# Side-chain replacements in a nanobody against ubiquilin

The target is the ubiquitin-like domain of Caenorhabditis elegans ubiquilin.

Target sequence: IKVHVKSPSNKYDVEIAADASVSELKDKVLVFVPTANKEQVCIIYTGKILKDEETLTQHKIADGHTVHLVIRNQAR

Starting nanobody, numbered sequentially along the chain: EVQLVESGGGLVQPGRSLTLSCAASGFTDDDYVMGWYRQAPGKQRELVAAIFYDYIEYADSVKGRFTISRDNAKNSIYLQMNSLRPEDTALYYCARSKDFDPNGKGSYWGQGTQVTVSS

Backbone model:
């Protein structure tokens, strides 16, 4: 599926398996933000901050949907 | 011990502006959503605006009129409320939350500051 990833300053498109984990989605996003660590990547969908072990299916993220990207200043 | 202290509420005429402030203390985790909720008599508490790092959400009813901002040095958030309407009348709560829940379930709450918009 294609997932649109939107931040305040940029938009990215990510091709990913429909049953992928949030952790896998973060890996795909890191290609576009090479200066960030995976721990800094936050994905927000429908008002929820997604956890790595959760899946796209669990949150009903489908082809053509948009998720929001936040990069934390520093992992803690 | 955790504290959220709201200020800036008051009685204003329609079309006027107010700025709400919330100072947070006693939190050891920076990875929280900060925001404003409001509750009018006989209604449920509703999300007005919330901020998480550079991501901001607004209720549709306040978009274009209200602006949330954050001052990390003062551990504070602000709500600039312009073009106030009588329907904005409510008790406004500062909240520290794990997400953008529409009703703020599981949040830490302040005591609230009253905003009244009336002729």
């Amino acid at each position: 599926i294609k997932v649109h990833v939107k931040s305040p300053s940029n938009k990215y498109d990510v091709e990913i398996a429909a049953d992928a984990s949030v952790s896998e989605l973060k890996d795909k996003v890191l290609v576009f933000v090479p200066t960030a660590n995976k721990e800094q990547v936050c994905i927000i969908y429908t008002g929820k901050i997604l956890k790595d072990e959760e899946t796209l299916t669990q949150h009903k993220i489908a082809d053509g949907h948009t998720v929001h990207l936040v990069i934390r200043n520093q992992a803690r | 011990e955790v504290q959220l202290v709201e200020s800036g509420g008051g009685l204003v005429q329609p079309g006027r502006s107010l700025t709400l402030s919330c100072a947070a203390s006693g939190f050891t985790d920076d990875d929280y959503v900060m925001g404003w909720y409001r509750q009018a008599p006989g209604k449920q508490r509703e999300l007005v605006a919330a901020i998480f790092y550079d991501y901001i959400e607004y209720a549709d009813s306040v978009k274009g009129r209200f602006t949330i901002s954050r001052d990390n040095a003062k551990n504070s958030i602000y709500l600039q409320m312009n073009s106030l309407r009588p329907e904005d009348t409510a008790l406004y709560y500062c909240a520290r939350s794990k997400d953008f829940d529409p009703n703020g379930k599981g949040s830490y709450w302040g005591q609230g500051t009253q905003v009244t918009v009336s002729s």

All structures and changes in binding described here are computed by a structure prediction model, not measured in the lab.

## Val33Ile/Met34Glu/Asp101Tyr

Q: What happens with two replacements in the binder's CDR1 and one in CDR3?

A: The modelled interaction gets stronger. Ile33 rests against target Ile49, which valine only grazes. Two positions without steady partners acquire them: Glu34 forms a salt bridge with target Arg76, and Tyr101 lies on target Gly47. No single replacement can take the credit. This design becomes the template, the best so far, on which further replacements are made and judged.

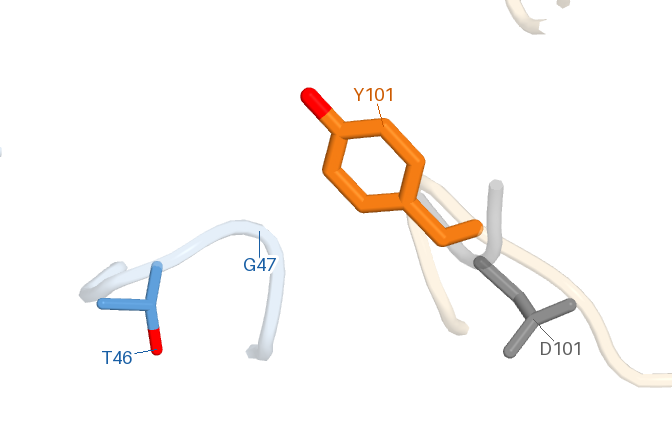
Asp101Tyr beside target Thr46 and Gly47, with the old side chain gray, the new one orange and target residues blue. The close-ups each come from a single predicted structure, whose polar contacts are dashed; only those that persist from model to model count as bonds in the text.

## Tyr32Asp/Asp99Ser/Phe100Trp

Q: Suppose CDR1 gains an acid, while CDR3 loses one and takes a larger ring?

A: The calculation disfavors this design. Position 32 loses its backbone hydrogen bond to target Arg76, and Ser99 cannot keep the salt bridge to target Lys48. Trp100 preserves phenylalanine's contacts, so the polar losses are the likelier cause.

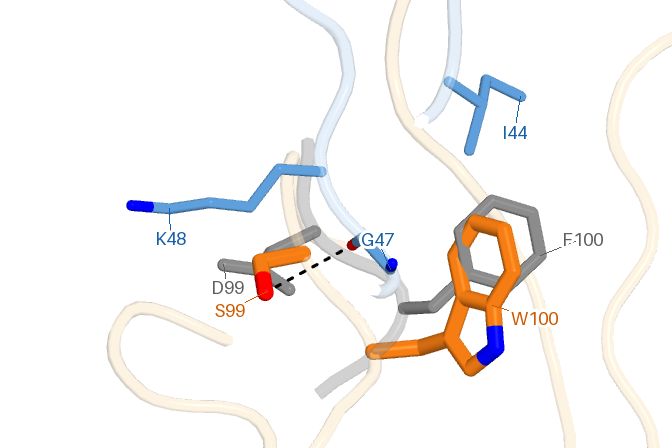
Phe100Trp and Asp99Ser with target Ile44, Gly47 and Lys48.

## Phe52Asn/Phe100Leu/Tyr101Gln

Q: What follows from exchanging three aromatic residues in CDR2 and CDR3 for smaller ones?

A: The predicted effect is strongly negative. In the template, Phe52 covers target Cys42, Ile49 and Val70, while the two CDR3 rings lie around target Gly47. The variant cannot be placed reliably, so lost nonpolar surface is only a plausible explanation.

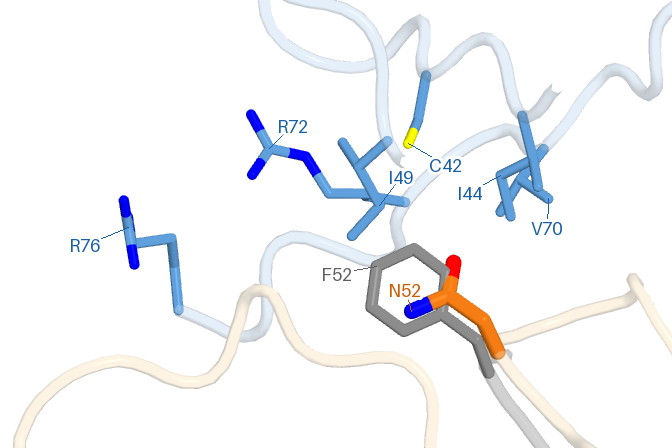
Phe52Asn with target Cys42, Ile44, Ile49 and Val70.

## Tyr53Asp

Q: How does aspartate compare with tyrosine at this CDR2 position?

A: It is far inferior by the score. Tyr53 touches target Val70, Arg72, Gln74 and Arg76, whereas Asp53 reaches only the first two. It makes a salt bridge with Arg72, but binder Asp31 loses its own. The design seems to give up broad ring contact merely to relocate a charge pair.

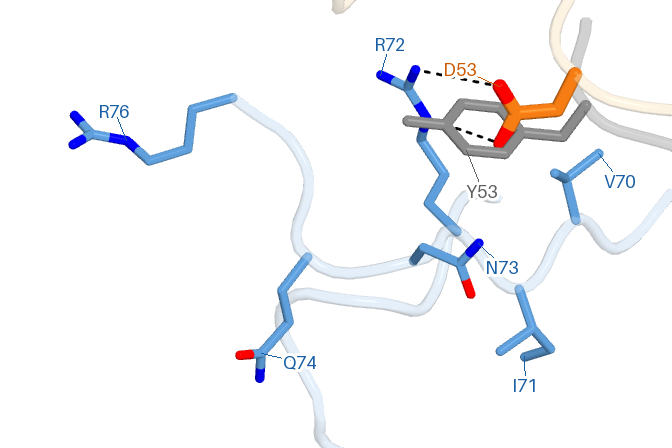
Tyr53Asp with target Val70, Arg72, Gln74 and Arg76.

## Asp31Glu

Q: What does lengthening this CDR1 acid by one carbon do?

A: Predicted binding is about the same. Either acid lies against target Arg72 and pairs with its charge, perhaps because the flexible arginine accommodates both lengths. A new hydrogen bond from binder framework Asn72 to the backbone of target Ala75 brings no evident benefit. The template keeps Asp31.

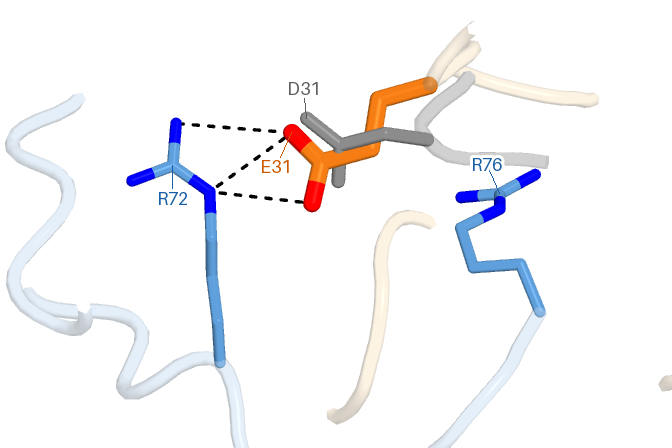
Asp31Glu with target Arg72 and Arg76.

## Asp31Glu/Glu34Asp/Tyr53Arg

Q: And if two CDR1 acids trade lengths while CDR2 gains an arginine?

A: This is predicted to impair binding severely, and no trustworthy arrangement of the complex emerges. Asp31Glu is neutral alone, so suspicion falls on the others: Arg53 may repel target Arg72 and Arg76, and Asp34 may be too short to reach Arg76.

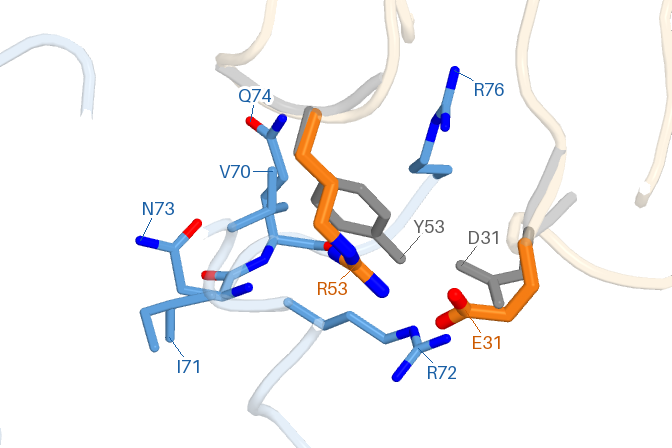
Tyr53Arg and Asp31Glu, overlaid on the template's pose, with target Val70, Arg72 and Arg76.

## Lys98Asp

Q: What comes of reversing this charge in CDR3?

A: The calculation favors it. Lys98 only brushes target Ile49, while Asp98 joins it through a hydrogen bond between backbones. The side chain's role is presumably indirect: removing a positive charge near target Lys48 and Lys51 may let the loop settle closer. Asp98 enters the template.

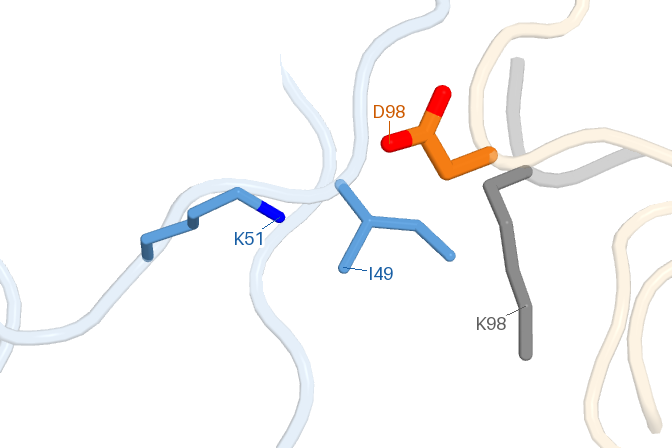
Lys98Asp with target Ile49 and Lys51.

## Asp31Gln

Q: How does a neutral amide fare in place of this CDR1 acid?

A: The modelled interaction gets weaker. Gln31 still touches target Arg72, but a hydrogen bond takes the place of the salt bridge. Since the similarly sized glutamate is tolerated, charge appears to matter more than length here.

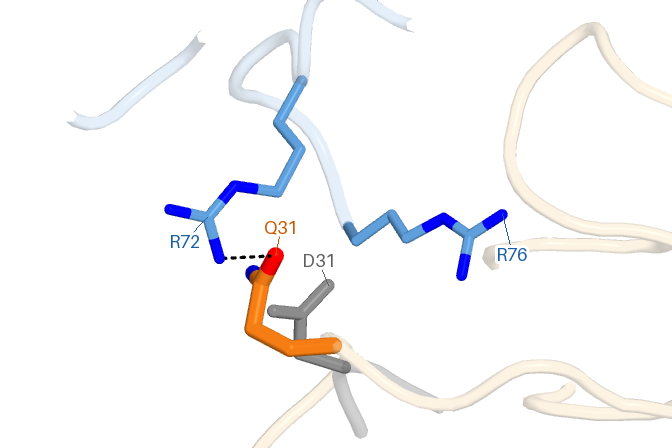
Asp31Gln with target Arg72 and Arg76.

## Tyr55Phe

Q: What is the effect of removing the hydroxyl from this CDR2 ring?

A: The predicted effect is roughly neutral. Phenylalanine covers target Ile44, His68 and Val70 just as tyrosine does, suggesting that the ring does most of the work on these strand residues. Tyr55 stays in the template.

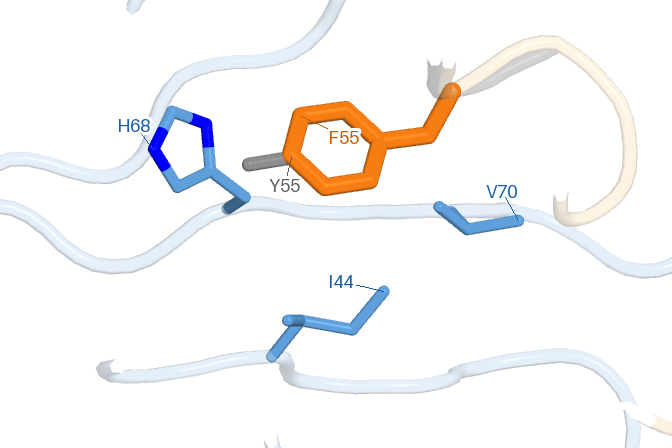
Tyr55Phe with target Ile44, His68 and Val70.

## Tyr55Ile

Q: What about a branched aliphatic side chain at the same position?

A: This design is inferior by the score. Ile55 keeps target His68 and Val70 but misses Ile44. Binder Phe52 picks up Ile44, yet Phe100 leaves it, and binder Tyr101 leaves target Gly47. Hydrophobicity alone seems insufficient without a ring's reach and flat face.

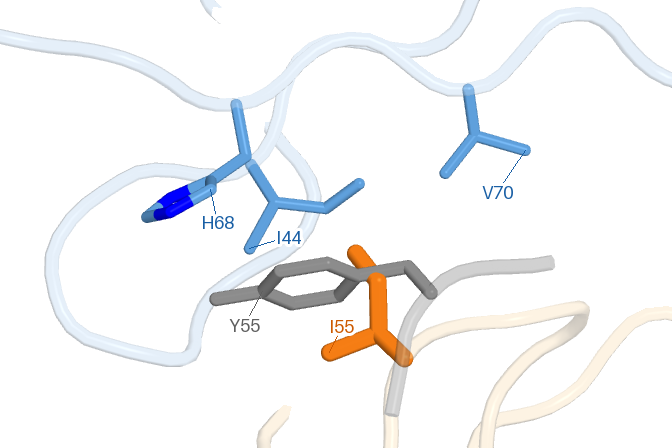
Tyr55Ile with target Ile44, His68 and Val70.

## Phe52Tyr/Tyr53Asp/Phe100Trp

Q: How does Asp53 do alongside larger aromatics in CDR2 and CDR3?

A: The combination is heavily disfavored by the calculation. Its position on the target is too uncertain for contacts to be read. Tyr53Asp, costly alone in an earlier template, could account for the result, so the two aromatic replacements cannot be judged separately.

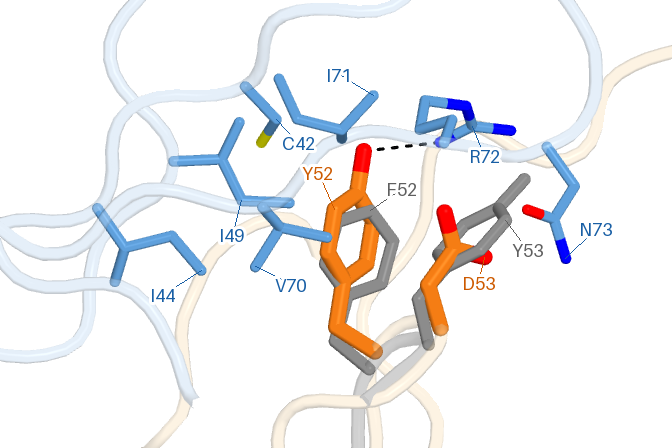
Phe52Tyr and Tyr53Asp with target Cys42, Ile49, Val70 and Arg72.

## Asp31Ala/Tyr55Leu/Asp99Arg

Q: Where does this set, with one replacement in each CDR, lead?

A: The modelled interaction gets much weaker. Ala31 gives up the salt bridge to target Arg72, although binder Asp30 forms one instead. Leu55 loses target His68, and Arg99 puts a positive charge beside target Lys48, where aspartate offers a negative one. All three may contribute.

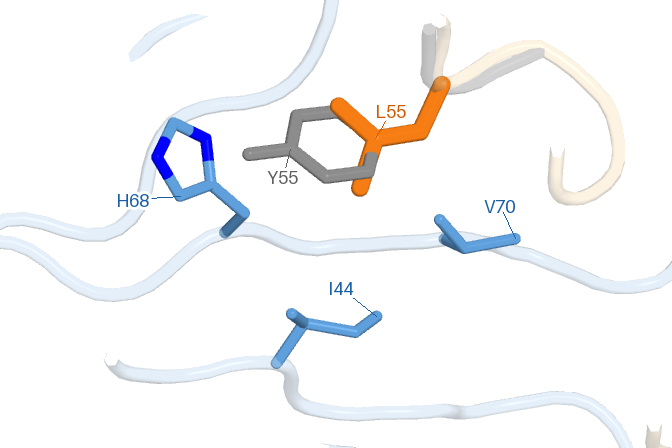
Tyr55Leu with target Ile44, His68 and Val70.

## Asp31Trp/Phe52Trp/Asp98Trp

Q: What if each CDR receives a tryptophan?

A: Binding is predicted to be greatly impaired, and the model settles on no dependable complex. Trp31 removes the charge that pairs with target Arg72, and the other bulky rings may crowd the region around target Ile49, though that remains conjecture.

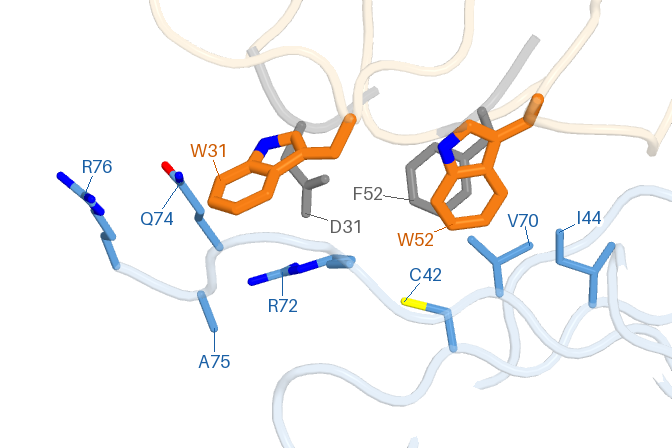
Phe52Trp and Asp31Trp with target Cys42, Val70, Arg72 and Arg76.

## Asp31Gln/Asp54Phe/Phe100Leu

Q: Suppose Gln31 is joined by a new ring in CDR2 and a leucine in CDR3?

A: The design is far inferior by the score. Gln31 shifts from target Arg72 to Cys42, while Phe54 touches target Pro8 just as aspartate does. Leu100 keeps the backbone hydrogen bond with target Gly47 but loses Ile44, and binder Tyr55 loses target Val70. Thinner nonpolar contact probably compounds the cost of Gln31.

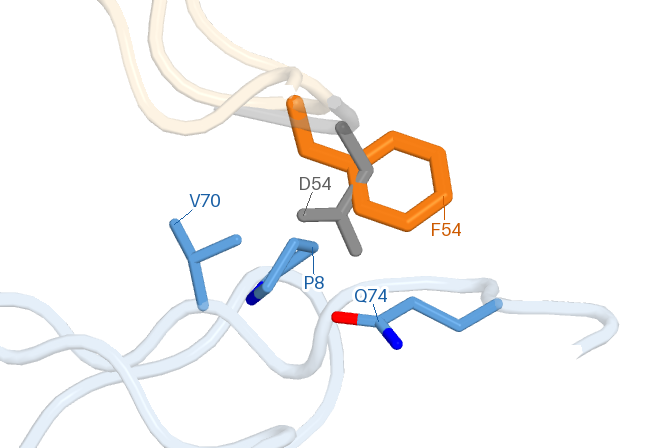
Asp54Phe with target Pro8, Val70 and Gln74.

## Tyr53Glu/Asp99Ser/Tyr101His

Q: How does glutamate in CDR2 combine with serine and histidine in CDR3?

A: A large negative effect is predicted. Glu53 gains a salt bridge to target Arg76, but Ser99 trades the one with target Lys48 for a hydrogen bond to the Gly47 backbone, and His101 has no lasting contact. The new charge pair apparently cannot repay these losses and the missing ring at 53.

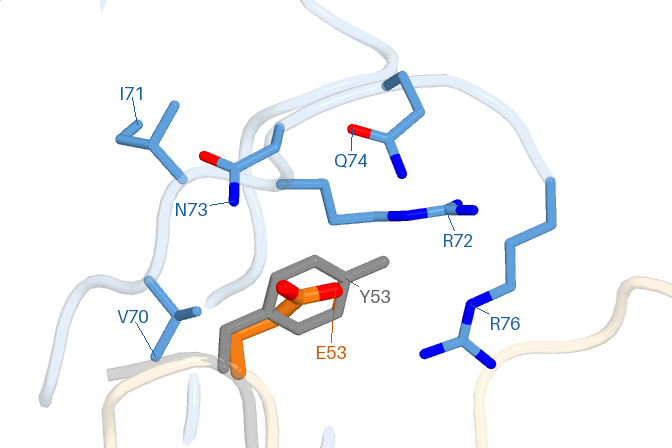
Tyr53Glu with target Val70, Arg72 and Arg76.

## Ile33Leu/Tyr53Phe/Asp98Gly

Q: What results from conservative replacements in CDR1 and CDR2 plus a glycine in CDR3?

A: The calculation strongly disfavors them. The binder's placement is uncertain, so contacts offer no explanation. Glycine might loosen the backbone that bonds to target Ile49, but the altered branching at 33 or the lost hydroxyl at 53 could also matter.

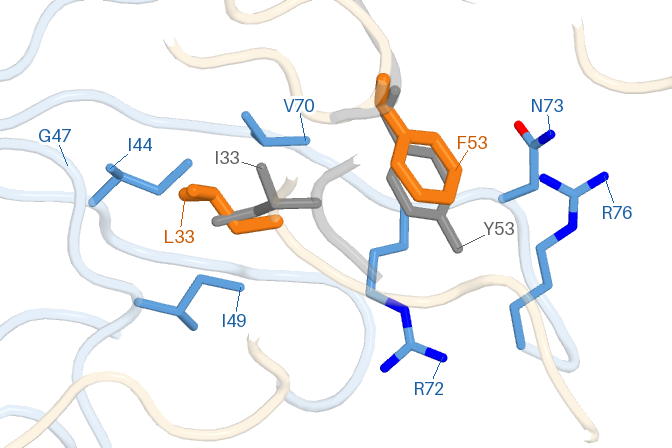
Tyr53Phe and Ile33Leu with target Ile49, Val70, Arg72 and Arg76.

## Tyr53Gly/Asp54Glu/Asp99Arg

Q: What about a glycine and a longer acid in CDR2, with a charge reversal in CDR3?

A: Predicted binding is much weaker, with no reliable geometry to inspect. Judging from the template, Gly53 removes the ring that lies along target Val70, Arg72 and Arg76, and Arg99 probably faces repulsion from target Lys48.

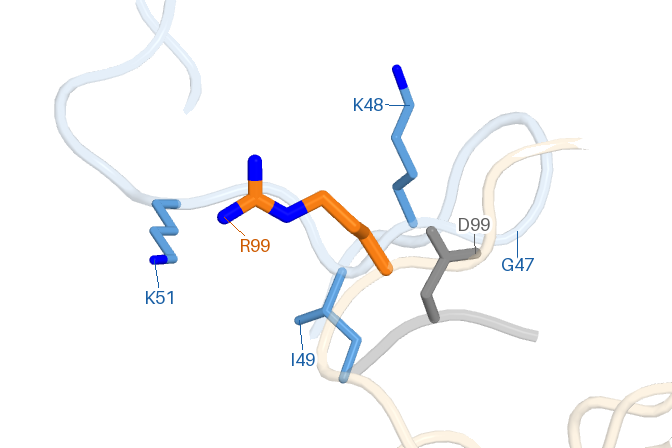
Asp99Arg with target Gly47, Lys48, Ile49 and Lys51.

## Glu57Met/Phe100Tyr/Gly104Asp

Q: What happens when CDR2 loses an acid while CDR3 gains a hydroxyl and an acid?

A: These replacements are predicted to improve binding, and all enter the template. Tyr100 keeps phenylalanine's contacts with target Ile44 and Gly47, including the backbone hydrogen bond, while positions 57 and 104 have no steady partner before or after. Elsewhere, binder Tyr53 regains target Gln74, and binder Tyr55 forms a hydrogen bond to target His68. The replaced residues' own contacts do not explain the gain, which may be indirect.

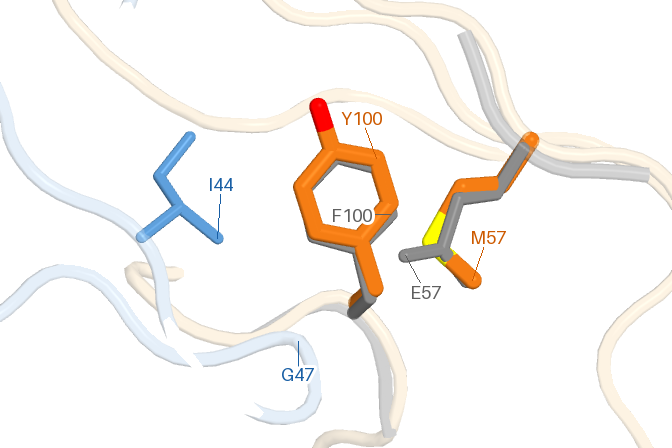
Phe100Tyr and Glu57Met with target Ile44 and Gly47.

## The resulting nanobody and what the target wants

The best design overall: EVQLVESGGGLVQPGRSLTLSCAASGFTDDDYIEGWYRQAPGKQRELVAAIFYDYIMYADSVKGRFTISRDNAKNSIYLQMNSLRPEDTALYYCARSDDYYPNDKGSYWGQGTQVTVSS

It carries Val33Ile/Met34Glu/Glu57Met/Lys98Asp/Phe100Tyr/Asp101Tyr/Gly104Asp and is far superior to the start by the score, although its interface is predicted with only moderate confidence.

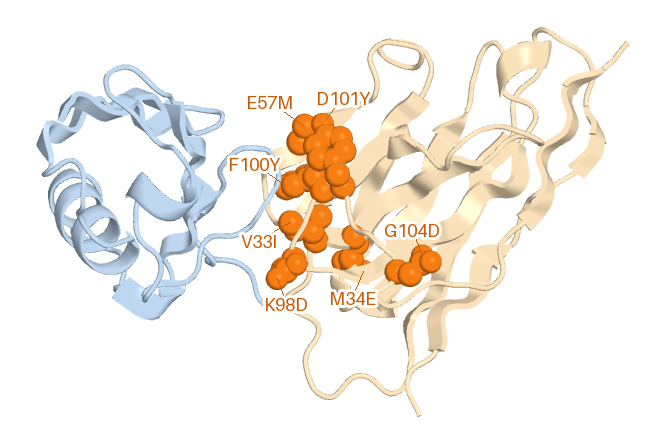
The whole final complex, with the target pale blue, the binder pale orange and side chains that differ from the start as orange spheres.

The predictions favor aromatic rings over the target's largely nonpolar patch of Cys42, Ile44, Ile49, His68 and Val70. Binder position 55 accepts tyrosine or phenylalanine in preference to isoleucine, and Tyr53 far outperforms aspartate. Phe52 and a phenylalanine or tyrosine at 100 appear in every favored design, flanked by Ile33 and Tyr101, though these positions are varied only in combinations.

Around that patch, the predictions favor acids facing the target's basic residues: aspartate or glutamate at 31 for Arg72 and, less certainly, Glu34 for Arg76 and Asp99 beside Lys48, a pair that ends in contact but without its salt bridge. They also favor a CDR3 whose backbone bonds to target Gly47 and Ile49, with aspartate preferred to lysine at 98.

The changes to avoid, by the same calculations, are neutralizing position 31 and trading an interface ring for a smaller side chain, even one that makes a salt bridge. Designs with arginine at 53 or 99, or with added tryptophans at the interface, are also disfavored, though always in company with other replacements.